# Editing a nanobody against TnpV

The target is the TnpV protein from Bacillota, possibly a single domain of it.

Target sequence: MRLNRYGKLAKRYLEEYKPFKFSRLVMDGSIMDYLLDFENHLKGYANLVEIELKEKYPAPADKDSFIEQVRYLNMIQEMVDEFVMEEVKLV

The binder is a nanobody of 114 residues, numbered sequentially along the chain rather than by an antibody scheme.

Starting design: QVQLQESGGGLVQAGGSLRLSCAASGSSIENAIAGWYRQAPGKQREFVAISRGDETNYAGSVKGRFTISRDNAKNTVYLQMNSLEPEDTAVYYCNVLRGAVRYWGQGTQVTVSA

A model of the two together, with the target as the first chain:
Amino acid sequence: MRLNRYGKLAKRYLEEYKPFKFSRLVMDGSIMDYLLDFENHLKGYANLVEIELKEKYPAPADKDSFIEQVRYLNMIQEMVDEFVMEEVKLV
Amino acid sequence: QVQLQESGGGLVQAGGSLRLSCAASGSSIENAIAGWYRQAPGKQREFVAISRGDETNYAGSVKGRFTISRDNAKNTVYLQMNSLEPEDTAVYYCNVLRGAVRYWGQGTQVTVSA
């Protein structure tokens, strides 16, 4: 099993900022299971945050404007990423 | 404007159960993201459970033992904790994300004795 983008971010944060926890998980043989579990949390969190943000910041009224819709989706994604990066710190 | 108050913590023997409550005031949390996090002595705060509507997700260490739920009429989120182990000892914090703002409670102590 391979980590996705969120799982890789969590691994990097754990290695850099929590090296004792990282080493313990590696030595216990549980590091991959731990990271996959945390990745699942981050995926679920990101999905739920996106829904909340779209409720607060509705899409542009002109649904046929490609440029407005793309700018909107990029703005939403940037905000989701901000929330996810804060949540990554809990790995 | 959301204020969160946890309750239901206490001392329990291993194998026992507790139910934590997180009462919200100021705004409805019906469609909010709500969750539980915990911090054991000398450790960093860690994720326990999160929900929105019928969607839930749990930390692997508590899956099958803990259940997050909510009562919209009481504007309250719950954490049912079964088969408690000493390693579950921690201060448990409620967290709500509403209107792009994250709110935290003050925490409730859970102590599981062998």

The nanobody sits against a mostly helical surface. Its Ile33, in CDR1, rests on target Leu48 and Val49, while CDR2 reaches from target Asn40 to Glu55 and CDR3 covers the area around target Phe83. The framework takes part too: binder Tyr37, Gln44, Phe47 and Gly60 meet target Glu87, Lys18, His41 and Asp37, respectively.

All structures and effects on binding here are computed, and experiments might disagree. Each step edits the current lead, which at first is the starting design.

## R98Q and R102I

Can CDR3 trade two arginines for glutamine and isoleucine? Binder Arg98 only grazes target Glu52, while Arg102 forms a salt bridge with target Glu87.

The variant underperforms the starting design in silico and has no reliable pose. Removing positive charge near acidic residues may be the cost, though neither edit can be blamed alone.

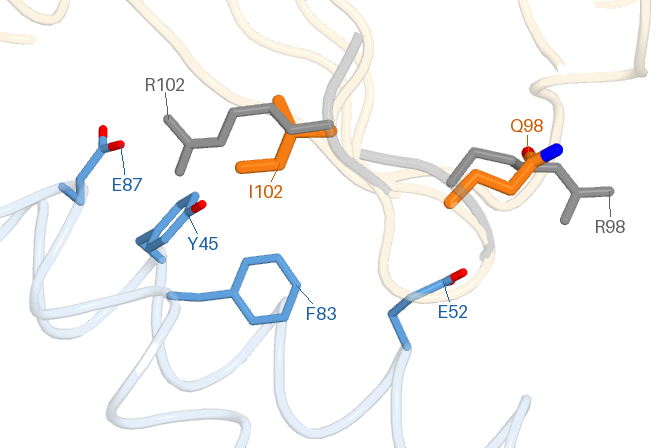
R102I and R98Q near target Tyr45, Glu52, Phe83 and Glu87, with old side chains gray, new ones orange and target residues blue. Throughout, dashed lines are the polar contacts of just the one model drawn; only those that persist from model to model count as bonds in the text.

## R52L and A100F

What do two hydrophobic replacements bring? In CDR2, Arg52 lies against target Leu48 and pairs with target Glu55. In CDR3, Ala100 brushes target Glu52, Leu53, Lys56 and Phe83.

This pair underperforms in silico, and its placement is uncertain. Leucine cannot make the salt bridge, and phenylalanine may need more room than alanine leaves.

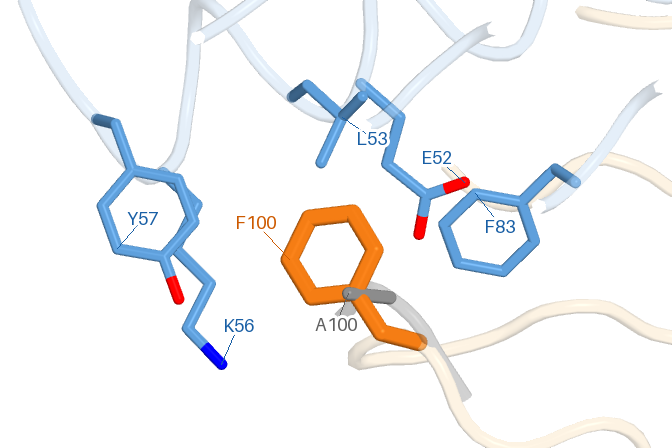
A100F beside target Glu52, Leu53, Lys56 and Phe83.

## S51W and R52S

What if the bulk in CDR2 moves over by one position? Binder Ser51 hardly reaches target Leu48, whereas Arg52 both contacts it and bridges to target Glu55.

In silico, the design underperforms the current lead. With no dependable pose the reason is a guess, but serine offers neither arginine's reach nor its charge, and tryptophan could crowd the loop.

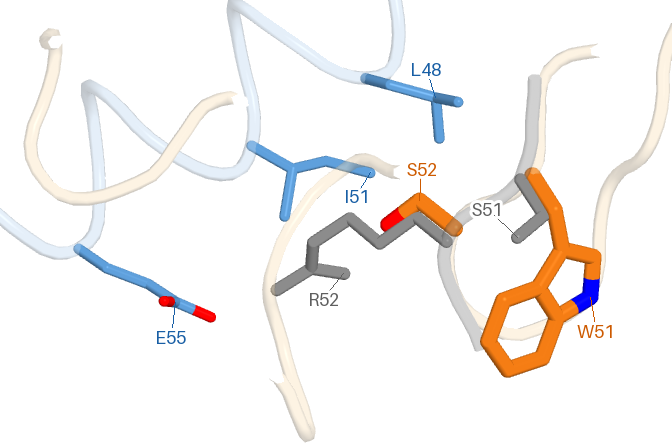
R52S and S51W with target Leu48, Ile51 and Glu55.

## L97I

Does it matter where a side chain branches? Leu97, in CDR3, rests on target Val49 and Phe83, and isoleucine has the same atoms in another arrangement.

The edit outperforms the starting design in silico by a wide margin and becomes the current lead. Ile97 keeps target Phe83 and exchanges Val49 for Tyr45. Branching closer to the backbone probably gives it a better fit against these aromatic rings.

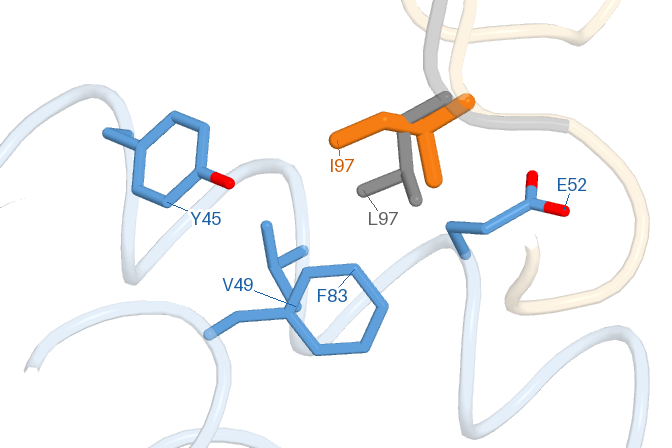
L97I among target Tyr45, Val49, Glu52 and Phe83.

## E55N and R102P

How does the lead take the removal of two opposite charges? The binder's Glu55, in CDR2, leans on target Leu48. Its Arg102 now hydrogen-bonds to target Tyr45 as well as pairing with Glu87.

The result underperforms in silico. Asn55 still touches target Leu48, but Pro102 holds no lasting contact with the target. That makes the proline the likelier culprit, although the edits come together.

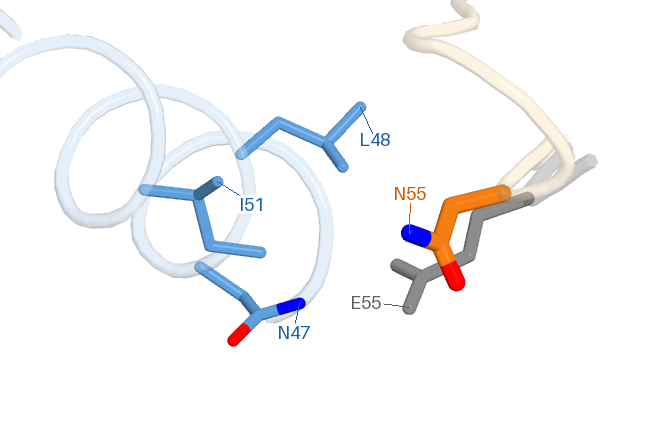
E55N near target Asn47, Leu48 and Ile51.

## I97W and G99Y

Is there a place for two aromatic side chains in CDR3? Binder Ile97 sits against target Tyr45 and Phe83, and the backbone of Gly99 hydrogen-bonds to target Glu52 and Lys56.

The variant underperforms heavily in silico, with no convincing pose. Either ring, or both, may be too large for a loop lying so close to the target.

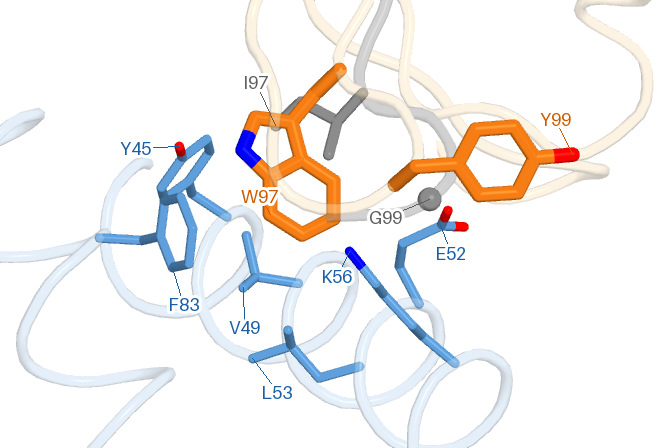
I97W and G99Y with target Tyr45, Val49, Glu52, Lys56 and Phe83.

## R52V

What happens when binder Arg52 alone becomes valine? In the current lead it runs along target Leu48 and Ile51 and forms a salt bridge with target Glu55.

This single edit greatly underperforms in silico, and the complex cannot be placed with confidence. Arginine seems to do two jobs, packing with its stem and pairing with its charged tip. Valine, like leucine and serine before it, cannot do both.

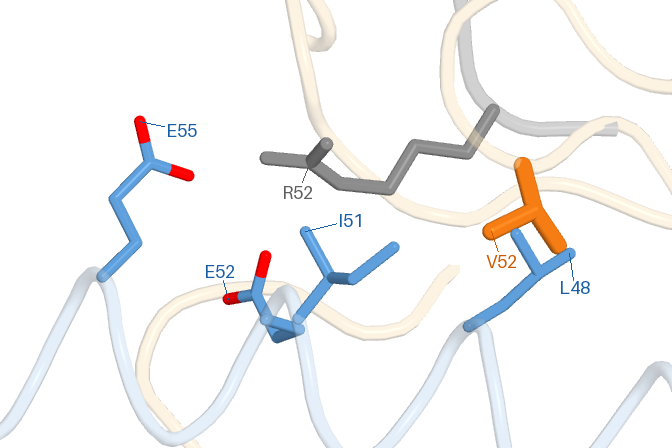
R52V, laid onto the earlier design's pose, near target Leu48, Ile51, Glu52 and Glu55.

## I50L and N57Y

How does CDR2 fare with an isomer swap and a new ring? Binder Ile50 contacts target Tyr45 and Leu48, while Asn57 hydrogen-bonds to target Asn40, including its backbone.

Together the edits outperform the current lead in silico, and both are carried forward. Leu50 keeps the same partners. Tyr57 leaves target Asn40 to lie over Gly44 and Leu48 and hydrogen-bond to Asn47, and binder Arg102 gains packing against target Tyr45. A glycine leaves a helix surface open, which plausibly suits a flat ring, but this step cannot divide the credit.

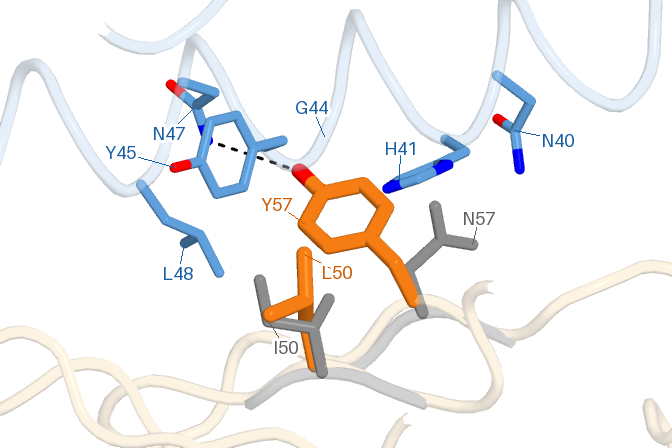
N57Y and I50L along target Asn40, His41, Gly44, Tyr45, Asn47 and Leu48.

## Y57E

Could an acidic side chain serve at binder position 57? Tyr57 covers target Gly44 and Leu48 and hydrogen-bonds to Asn47.

Glutamate underperforms sharply in silico. It turns to target His41, touching it and making a hydrogen bond, while binder Gly60 loses its backbone bond to target Asp37. The new contact apparently cannot replace the ring's coverage, and negative charge may be unwelcome near Asp37.

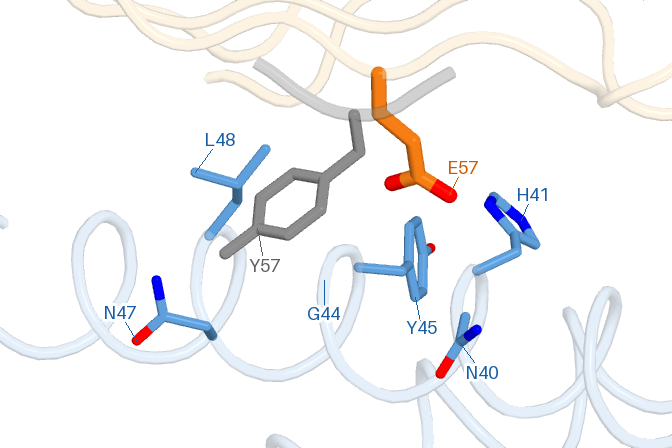
Y57E beside target His41, Gly44, Asn47 and Leu48.

## Y57D and I97V

What about shorter side chains in both CDR2 and CDR3? Binder Tyr57 engages target Gly44, Asn47 and Leu48, and Ile97 spans target Tyr45 and Phe83.

In silico the pair underperforms by a large margin. Asp57 hydrogen-bonds to target His41, Val97 reaches only Phe83, and binder Arg102 stops packing against target Tyr45. Thinner coverage at both sites is a likely explanation, with each edit's share unknown.

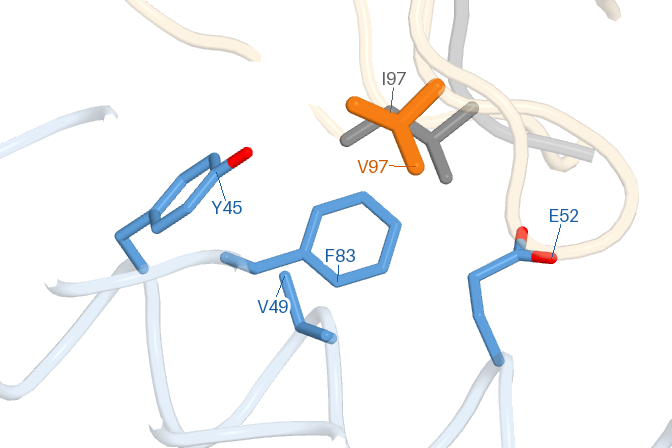
I97V with target Tyr45, Val49, Glu52 and Phe83.

## R102F

Would phenylalanine suit this aromatic neighborhood? Binder Arg102 lies against target Tyr45, hydrogen-bonds to it and forms a salt bridge with Glu87.

The edit strongly underperforms the current lead in silico. Phe102 does settle against target Tyr45 and Phe83, but the polar bonds are gone. Along with the isoleucine and proline variants, this suggests that nonpolar contact is no substitute for arginine's charged end.

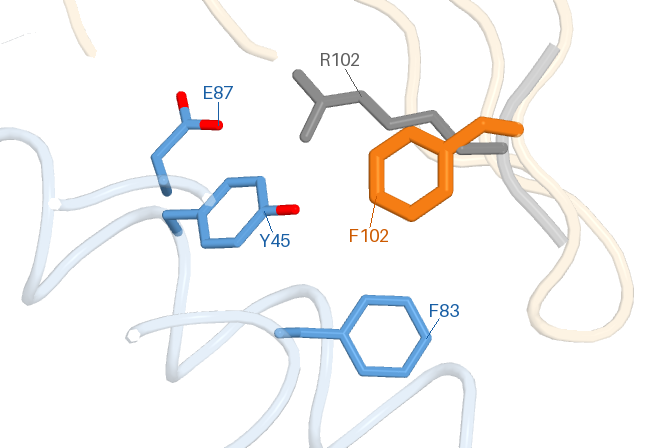
R102F among target Tyr45, Phe83 and Glu87.

## Y57L and R98M

How do leucine and methionine do in these loops? Binder Tyr57 combines packing on target Gly44 and Leu48 with a hydrogen bond to Asn47, while Arg98 just skims target Glu52.

The design underperforms markedly in silico. Leu57 keeps the packing but loses the hydrogen bond, and Met98 stays peripheral. Elsewhere, binder Arg52 comes off target Leu48, Gly60 loses its bond to target Asp37, and Arg102 no longer packs against target Tyr45. Such scattered losses hint that the whole binder shifts, through either edit or both.

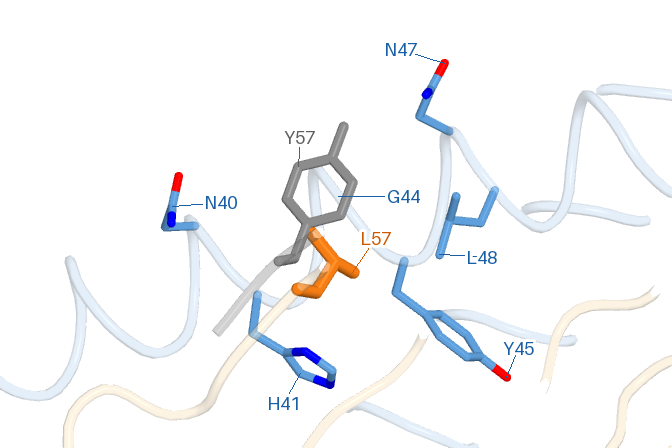
Y57L near target Gly44, Tyr45, Asn47 and Leu48.

## S51Y

What does a larger residue do at binder position 51? Ser51, in CDR2, makes only glancing contact with target Leu48.

Tyrosine underperforms in silico. It touches Leu48 just as faintly, so the contacts do not explain the drop.

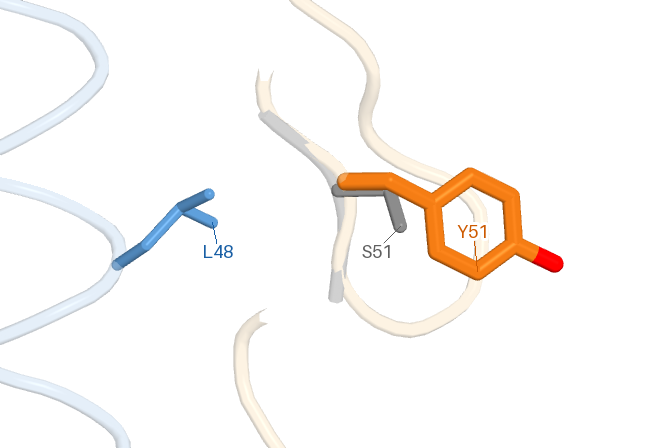
S51Y next to target Leu48.

## L50G

Can binder position 50 go without a side chain? Leu50 nestles against target Tyr45 and Leu48.

Glycine underperforms severely in silico and yields no trustworthy pose. It probably leaves a gap that leucine and isoleucine both fill, and it may also make CDR2 more flexible.

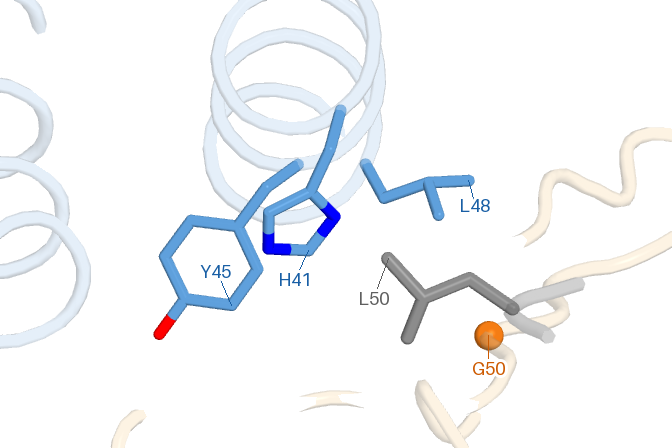
L50G with target His41, Tyr45 and Leu48.

## Y57D and R98N

How do two small polar replacements fare? Binder Tyr57 meets target Gly44, Asn47 and Leu48, and Arg98 is barely in contact with target Glu52.

This combination underperforms the current lead in silico by a long way, and its pose is unresolved. Losing the tyrosine is a plausible cause, as in the other replacements of Tyr57, but Asn98 may contribute.

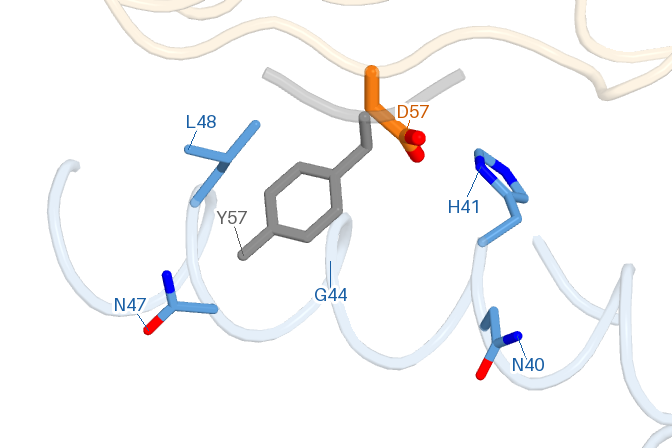
Y57D near target Asn40, His41, Gly44, Asn47 and Leu48.

## G99Q

Can binder position 99 carry a glutamine? Gly99 uses its backbone to hydrogen-bond with target Glu52 and Lys56.

The variant roughly matches the current lead in silico and is not carried forward. Gln99 keeps those bonds, presumably because they need no particular side chain. Binder Tyr37, Ala100 and Trp104 gain packing against target Val91, Phe83 and Leu90, respectively, while Arg102 loses its packing against target Tyr45. The changes bring no clear net benefit.

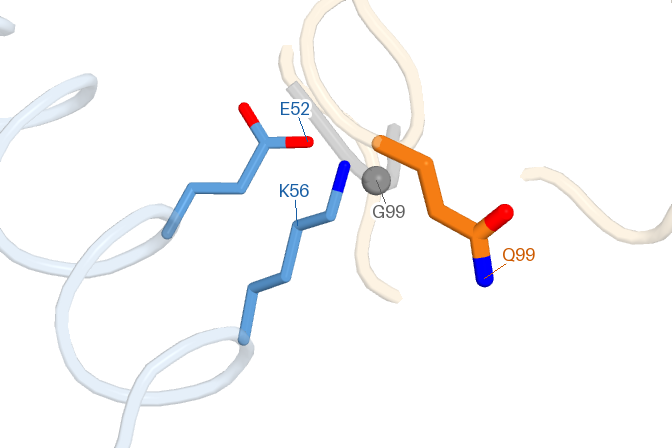
G99Q beside target Glu52 and Lys56.

## The resulting design

The best design carries L97I, I50L and N57Y. It far outperforms the starting design in silico, and its interface is predicted with confidence.

Final sequence: QVQLQESGGGLVQAGGSLRLSCAASGSSIENAIAGWYRQAPGKQREFVALSRGDETYYAGSVKGRFTISRDNAKNTVYLQMNSLEPEDTAVYYCNVIRGAVRYWGQGTQVTVSA

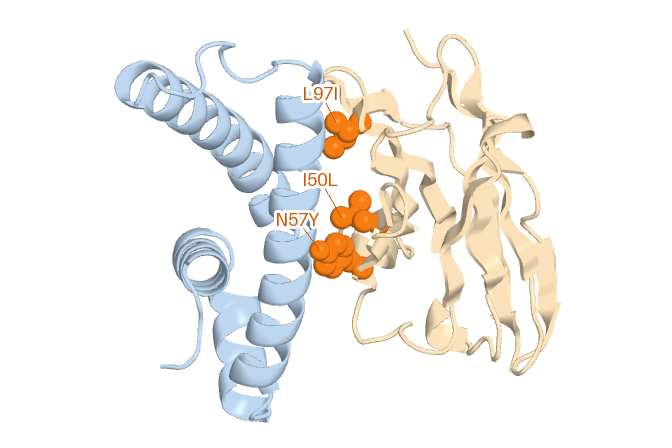
The whole final complex, with the target pale blue, the binder pale orange and side chains that differ from the start as orange spheres.

## What TnpV wants from a binder

The predictions favor close hydrophobic packing over target Tyr45, Leu48, Val49 and Phe83. Shape matters: isoleucine clearly beats leucine at binder position 97, while position 50 works with leucine or isoleucine and fares poorly with glycine. At binder position 57 they favor tyrosine, whose ring covers target Gly44 and Leu48 while it hydrogen-bonds to Asn47.

Around that patch, they favor arginines at binder positions 52 and 102, which combine packing with salt bridges to target Glu55 and Glu87. Binder position 99 contributes through its backbone and accepts glycine or glutamine. Binder Ile33 and the framework contacts persist in the model but are never edited, so their preferences remain open.

The modelled outcomes argue against uncharged replacements for those arginines, acidic residues at binder position 57 and bulky rings at position 51. Large aromatics at binder positions 97, 99 and 100 also look risky, as does replacing Arg98, though that evidence comes only from paired edits.